# Side-chain substitutions in an antibody Fv designed against HPr

The starting design was an antibody Fv that lay across a largely helical face of the phosphocarrier protein HPr from Sporomusaceae. All structures and binding outcomes described here were computed predictions, and none was measured in the laboratory.

Target sequence: MELNLEIQNRAGLHARPAAMFSQKSNAFKSNIMIYKDGKSANAKSIISVMGLGVKKGDILLVKIDGSDAAEAGTALQKIVDEKFGEE

Starting design: VH: EVQLVQSGAEVKKPGASVKVSCKASGYTFTDYWIHWVRQAPGQGLEWIGGIYPGNGNTKYRQKFQGRVTMTADTSTSTVYMELSSLRSEDTAVYYCARNGGEDDSGYNDFYFGVWGQGTLVTVSS VL: DVQVTQSPSSLSASVGDRVTITCRSSQSLPPEIPKLLLSWYLHKPGKAPQLLIYEASNRASGVPDRFSGSGSGTDFTLTISSLQPEDFATYYCMQNLELLVTFGQGTKVEIK

Residues are numbered sequentially along each chain, without an antibody numbering scheme. Binder residues are marked VH or VL, and unmarked residues belong to HPr.

At one end of the site, VH Trp33 and VH Tyr52 rested against Ala27, while other CDR-H2 side chains reached Asn26, Lys29 and Asp68. CDR-H3 covered the middle, around Ala19, Met20 and Gln23, and extended to Glu82. Arg16 formed salt bridges with both VH Asp109 and VL Glu55. At the other end, CDR-L1 met a nonpolar patch made of Ala15, Ile46, Ile47 and Met50. Each step made one substitution in the current lead, the best design up to that point, which at first was the starting design.

Step 1. With phenylalanine in place of VL Leu29, the design was predicted to come out about level with the current lead. The leucine, in CDR-L1, lay against Ile47, and the aromatic ring did the same. The larger hydrophobic group found no additional partner, and leucine was retained.

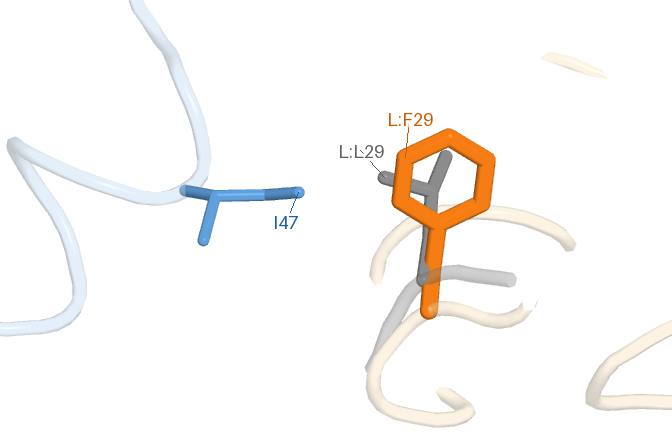
Phenylalanine in place of VL Leu29 beside Ile47, with the old side chain in gray, the new one in orange and the target in blue. Throughout, dashed lines are the polar contacts of just the one model drawn; the text follows the consensus of the predictions, so the two can differ.

Step 2. Following the substitution of lysine for VL Ile33, the complex showed greatly impaired predicted binding. The isoleucine had nestled among Ala15, Ile46 and Met50, whereas the lysine variant could not be placed on HPr with confidence. A likely reason was the cost of bringing a charge onto a nonpolar patch with nothing to neutralize it. Isoleucine stayed.

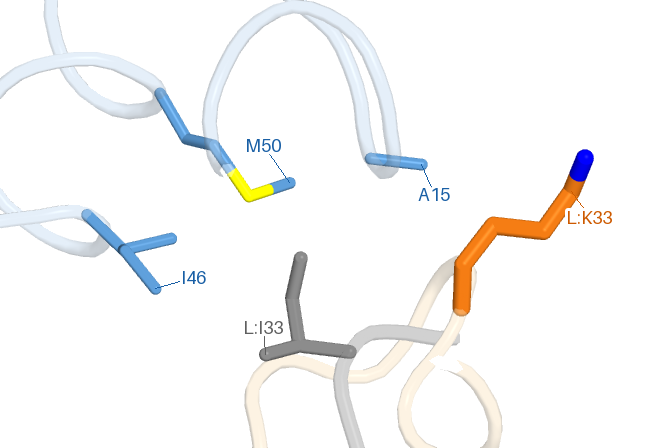
Lysine in place of VL Ile33, overlaid on the earlier pose with Ala15, Ile46 and Met50.

Step 3. For glutamine in place of VH Asn55, computed binding held roughly steady. The asparagine, in CDR-H2, had made hydrogen bonds to Asp68 and the backbone of Ala27. The longer amide exchanged these for packing against Phe28 and Glu71. Elsewhere, VH Asn108 gained contact with Met20, while VH Tyr107 lost Met20, Ile79 and Phe84. Gains and losses apparently balanced, and the substitution was not kept.

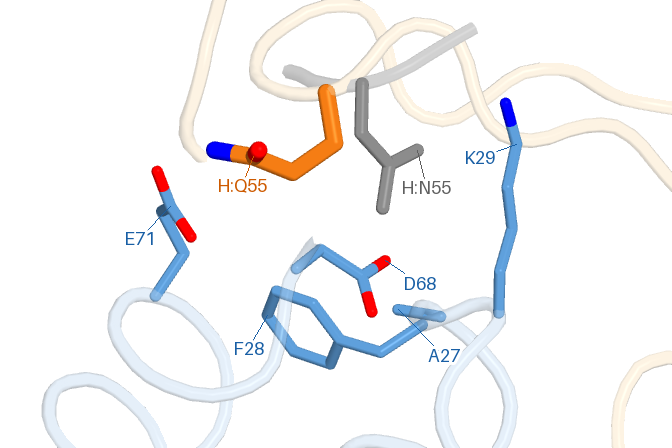
Glutamine in place of VH Asn55, with Ala27, Phe28, Lys29, Asp68 and Glu71.

Step 4. The variant with phenylalanine in place of VH Asn57 was set against the current lead, and its predicted binding was far inferior. The asparagine had leaned on Lys29. The ring kept that contact and added Asn26 and Ala27, and VL Glu32 also reached Met50. More contact thus did not make a better design, perhaps because this end of the HPr helix offered polar groups to which a phenyl ring could not hydrogen-bond. Asparagine remained.

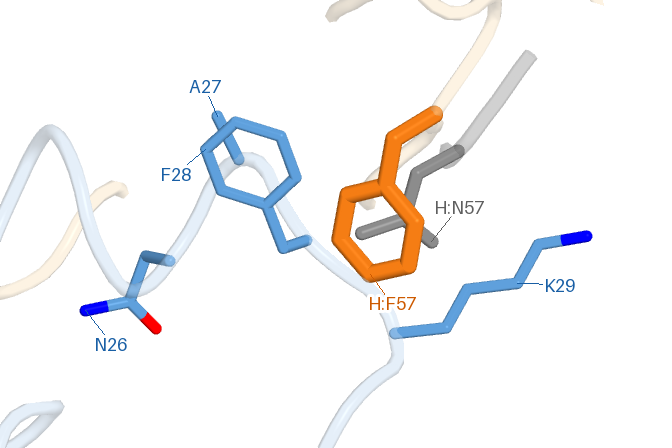
Phenylalanine in place of VH Asn57, with Asn26, Ala27, Phe28 and Lys29.

Step 5. With glutamine in place of VL Glu55, the design was expected to fall behind the current lead. The CDR-L2 glutamate had formed a salt bridge with Arg16, which the glutamine only grazed. Since the two side chains are nearly the same size and shape, the loss pointed to the negative charge as the useful feature. Glutamate was retained.

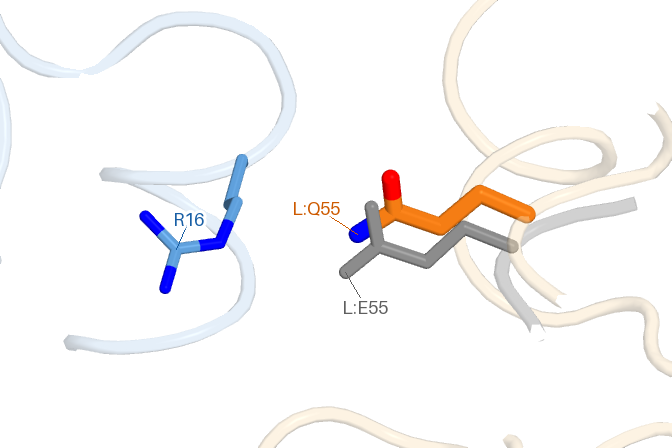
Glutamine in place of VL Glu55, with Arg16.

Step 6. After arginine was put in place of VH Asp31, the complex showed essentially unchanged predicted binding. The aspartate, in CDR-H1, had only brushed Lys24, and the arginine came near the likewise positive Lys78. Any repulsion seemed to matter little, as might be expected at the rim of an interface, where water screens charges. The current lead stood.

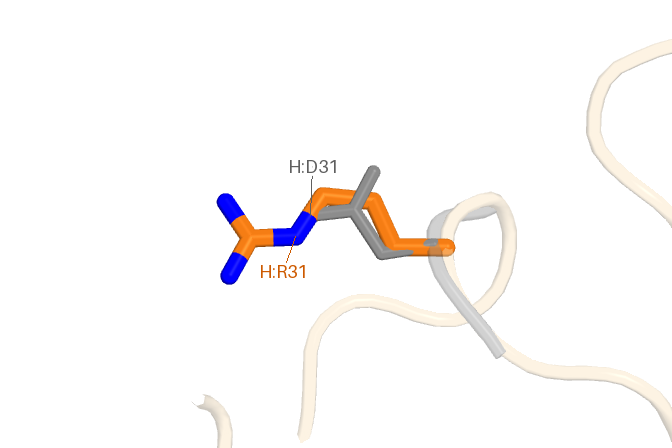
Arginine in place of VH Asp31, with no target residue near enough to be drawn.

Step 7. For methionine in place of VH Asn57, modelled binding was much lower. Methionine kept the contact with Lys29 and added one with Ala27, while VH Tyr107 lost Ile79. A flexible nonpolar chain had now fared poorly here, as had a rigid ring, which suggested that the position needed the small size or the polarity of asparagine. The variant was set aside.

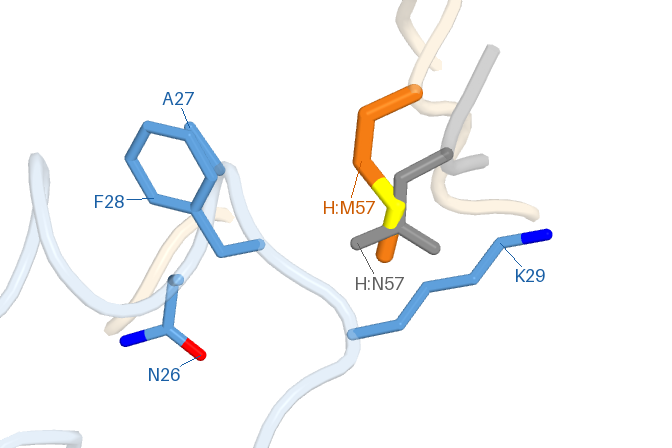
Methionine in place of VH Asn57, with Asn26, Ala27, Phe28 and Lys29.

Step 8. Compared with the current lead, the variant with glutamine in place of VH Phe110 was inferior in predicted binding. The CDR-H3 ring had covered Ala19 and Gln23, one helical turn apart. Glutamine still lay against Gln23 and formed a hydrogen bond with it, but no longer reached Ala19. The new bond apparently did not repay the lost nonpolar packing, and phenylalanine was kept.

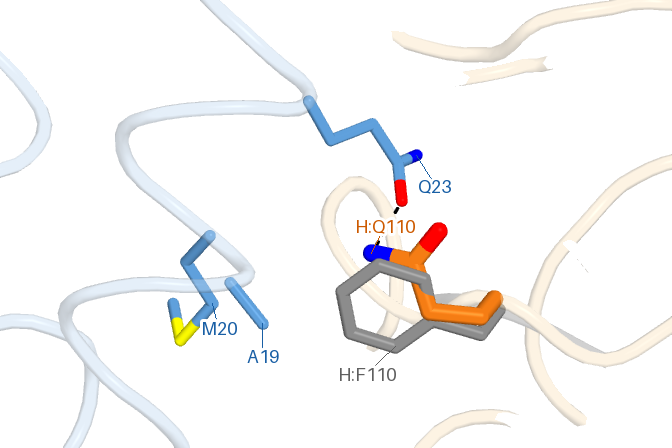
Glutamine in place of VH Phe110, with Ala19, Met20 and Gln23.

Step 9. With arginine in place of VH Gly54, the design was predicted to finish roughly even with the current lead. Both residues made only glancing contact with Glu71, so the added positive charge yielded no salt bridge. VH Tyr107 lost its contact with Phe84 and its hydrogen bond to the Gly85 backbone, and the VH Asn108 backbone lost its bond to Gln23, all without evident cost. Glycine stayed.

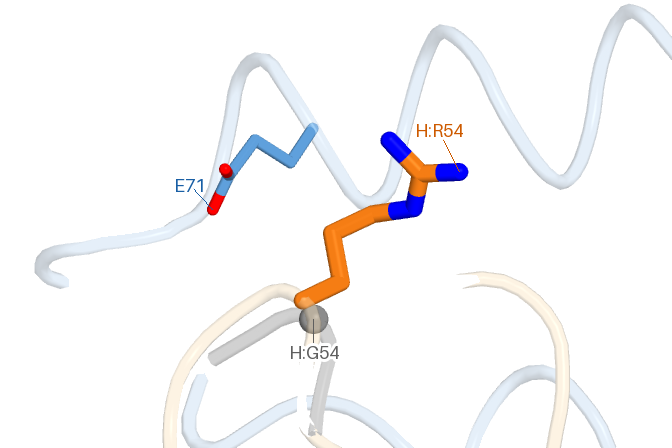
Arginine in place of VH Gly54, with Glu71.

Step 10. Following the substitution of leucine for VH Lys59, the complex showed severely impaired computed binding. The lysine had donated a hydrogen bond to Asn26, whereas the shorter, nonpolar leucine merely skimmed Gly51 of HPr. CDR-H3 also lost the hydrogen bonds from VH Tyr107 to Glu82 and from the VH Asn108 backbone to Gln23, along with the salt bridge from VH Asp109 to Arg16. The lysine, which was retained, may therefore have helped to seat the heavy chain as a whole.

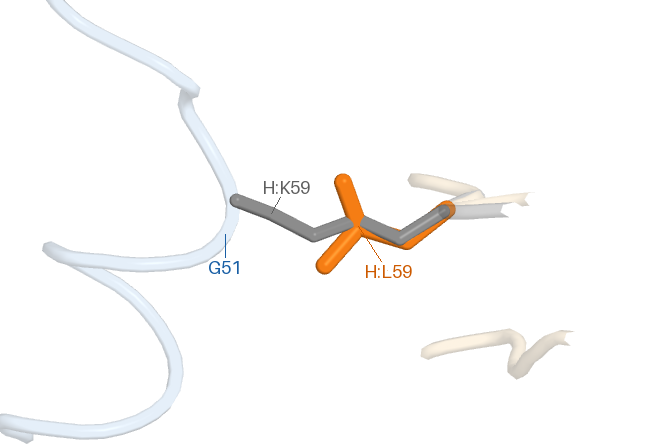
Leucine in place of VH Lys59, with HPr Gly51 and the earlier binder overlaid on the new pose.

Step 11. For leucine in place of VH Trp33, predicted binding was far lower. The CDR-H1 tryptophan had rested on Ala27, and no reliable arrangement of the complex emerged for the variant. The small side chain of alanine lets a broad ring come close to a helix, and leucine was probably too small to fill that space or to support the neighboring loops. Tryptophan remained.

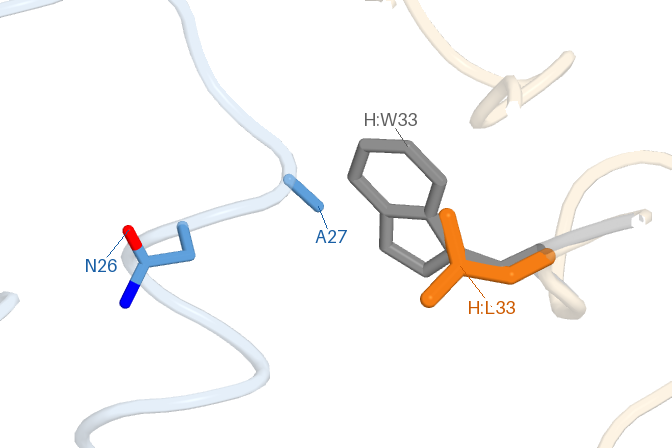
Leucine in place of VH Trp33, overlaid on the earlier pose with Asn26 and Ala27.

Step 12. The variant with tryptophan in place of VH Asn108 was weighed against the current lead, and its modelled binding was far inferior. The asparagine had bonded to Gln23 through its backbone. The indole instead lay on Arg16, Ala19 and Met20, and the binder shifted on HPr. VL Ile33 gained Ile47 and VL Leu36 gained Ile46 and Ile47, but VH Tyr107 lost Ile79, Phe84 and its hydrogen bond to Glu82. The bulky ring seemed to fit only by displacing the binder, and it was not adopted.

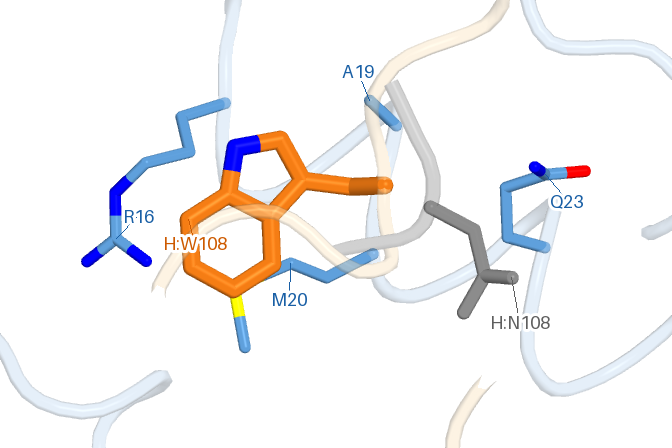
Tryptophan in place of VH Asn108, with Arg16, Ala19, Met20 and Gln23 and the earlier binder overlaid on the new pose.

Step 13. With tyrosine in place of VL Glu55, the design was expected to trail the current lead. Tyrosine lay against Arg16 and hydrogen-bonded to it, but the salt bridge was gone. Two quite different neutral residues had now fallen short, strengthening the inference that Arg16 was best met by a negative charge. Glutamate again stayed.

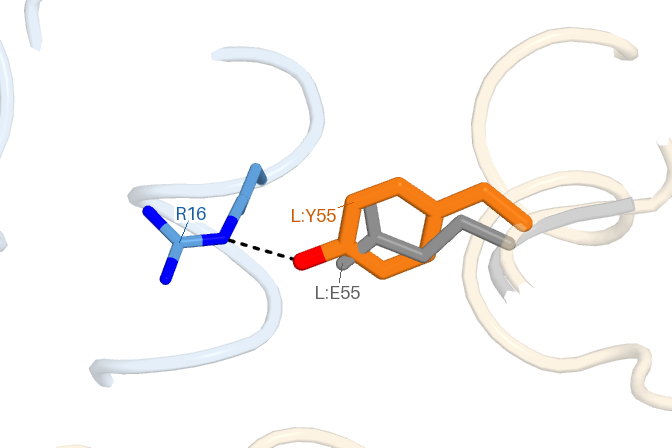
Tyrosine in place of VL Glu55, with Arg16.

Step 14. Once glycine stood in place of VL Pro30, the complex showed impaired predicted binding. Neither residue made a consistent contact with HPr, so the contacts did not explain the result. Proline restricts the backbone and glycine frees it, and a looser CDR-L1 was one possible cause. Proline was kept.

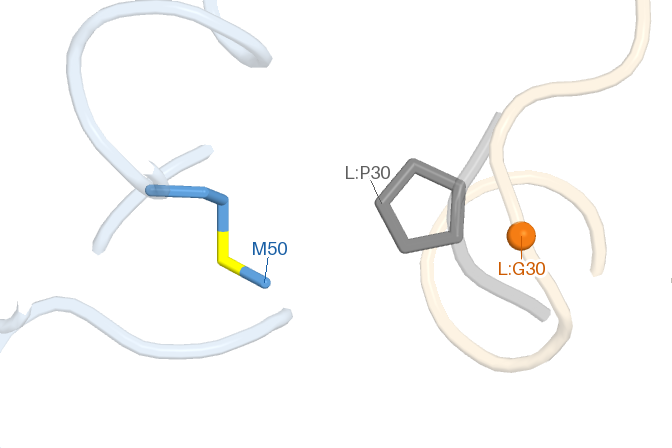
Glycine in place of VL Pro30, with Met50.

Step 15. For phenylalanine in place of VL Leu36, computed binding was about the same. Both side chains sat against Ala15 and Arg16, and in the variant VH Phe110 also reached Met20. As at VL position 29, a larger hydrophobic residue was accommodated without clear benefit, and leucine remained.

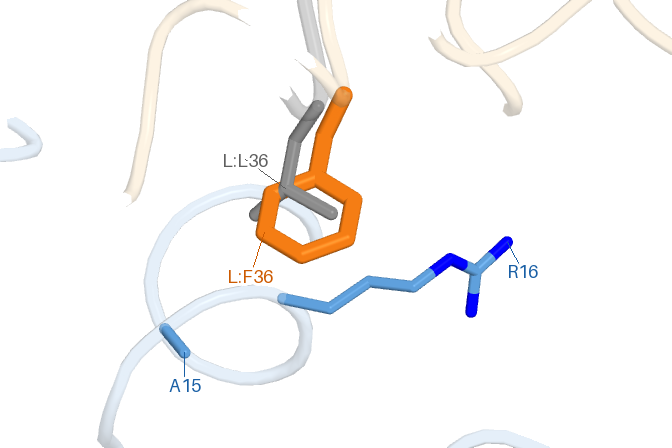
Phenylalanine in place of VL Leu36, with Ala15 and Arg16.

Step 16. The variant with serine in place of VH Asn55 was set against the current lead, and its predicted binding was superior. Serine preserved the hydrogen bond to the Ala27 backbone but gave up the one to Asp68, and VH Tyr107 lost Ile79. Nearby, VH Asn57 now lay against Phe28 and bonded to its backbone. The shorter side chain may have let CDR-H2 settle more snugly than either asparagine or glutamine allowed. This variant became the current lead.

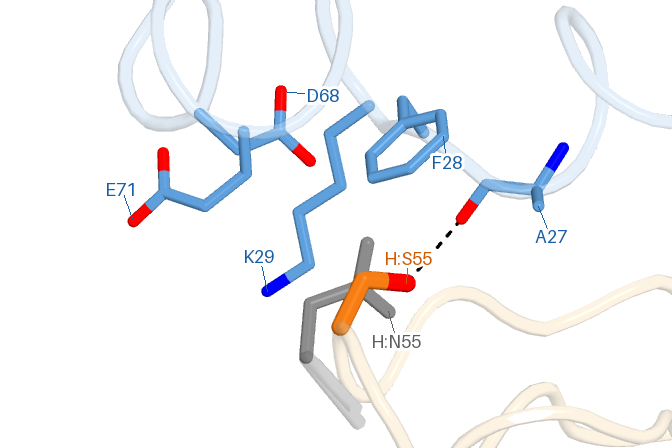
Serine in place of VH Asn55, with Ala27, Phe28, Lys29, Asp68 and Glu71.

Step 17. With leucine in place of VL Pro30, the design was predicted to come out behind the current lead. In that lead the proline touched Met50, and leucine reached both Met50 and Ile47. Since glycine and leucine had both done worse despite their different sizes, the backbone constraint of proline seemed more valuable than extra packing. Proline was retained.

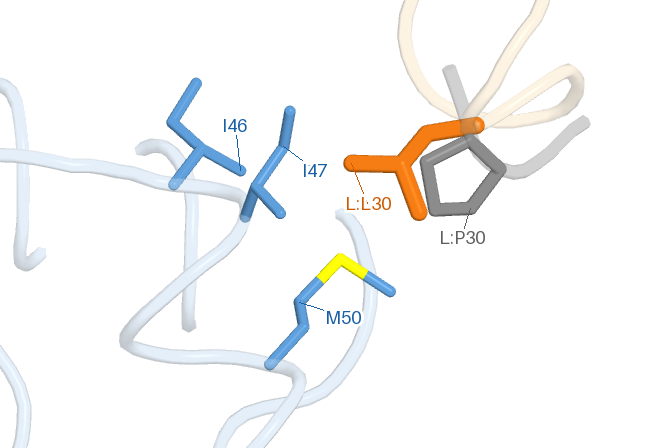
Leucine in place of VL Pro30, with Ile46, Ile47 and Met50.

Step 18. Following the substitution of leucine for VH Asn99, the complex showed improved predicted binding. At the base of CDR-H3, either residue scarcely reached Gln23, so direct contact did not account for the gain. The backbone hydrogen bond to Gln23 passed from VH Asn108 to VH Asp109, hinting that leucine adjusted the loop from within. The substitution was carried forward.

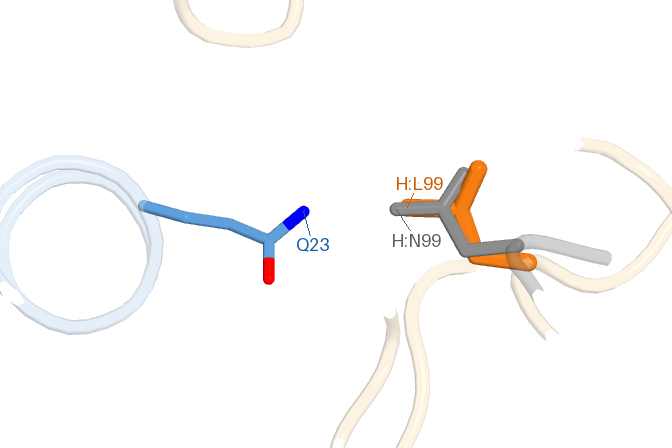
Leucine in place of VH Asn99, with Gln23.

The best design overall carried serine in place of VH Asn55 and leucine in place of VH Asn99. Its predicted binding was far better than that of the starting design, and its interface was modelled with confidence.

Final design: VH: EVQLVQSGAEVKKPGASVKVSCKASGYTFTDYWIHWVRQAPGQGLEWIGGIYPGSGNTKYRQKFQGRVTMTADTSTSTVYMELSSLRSEDTAVYYCARLGGEDDSGYNDFYFGVWGQGTLVTVSS VL: DVQVTQSPSSLSASVGDRVTITCRSSQSLPPEIPKLLLSWYLHKPGKAPQLLIYEASNRASGVPDRFSGSGSGTDFTLTISSLQPEDFATYYCMQNLELLVTFGQGTKVEIK

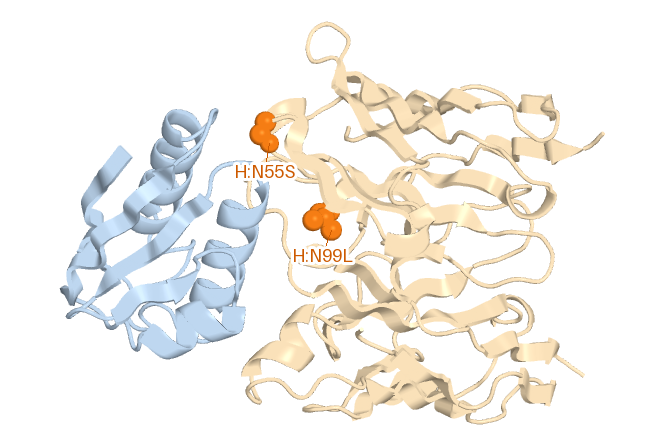
The whole final complex, with HPr in pale blue, the binder in pale orange and the side chains that differ from the start as orange spheres.

Against this face of HPr, the predictions favored a broad aromatic residue, VH Trp33, over Ala27, with polar CDR-H2 side chains beside it. In the final design, the small VH Ser55 bonded to the Ala27 backbone, VH Asn57 to the backbones of Asn26 and Phe28, and VH Lys59 to Asn26. In the middle, they favored the ring of VH Phe110 across Ala19 and Gln23, leucine at VH position 99, and an acid at VL position 55 to share Arg16 with VH Asp109. On the nonpolar patch, they favored the hydrophobic VL Ile33 and the rigid VL Pro30. VL positions 29 and 36 accepted either leucine or phenylalanine, and arginine at VH position 31 or 54 made little difference.

The predictions argued against putting a charge on the nonpolar patch, neutralizing VL Glu55, or placing hydrophobic residues at VH positions 57 and 59. They also disfavored removing the rings at VH positions 33 and 110, adding bulk at VH position 108, and replacing VL Pro30. Matching the local chemistry and supporting the shape of the loops appeared to count for more than simply touching more of the target.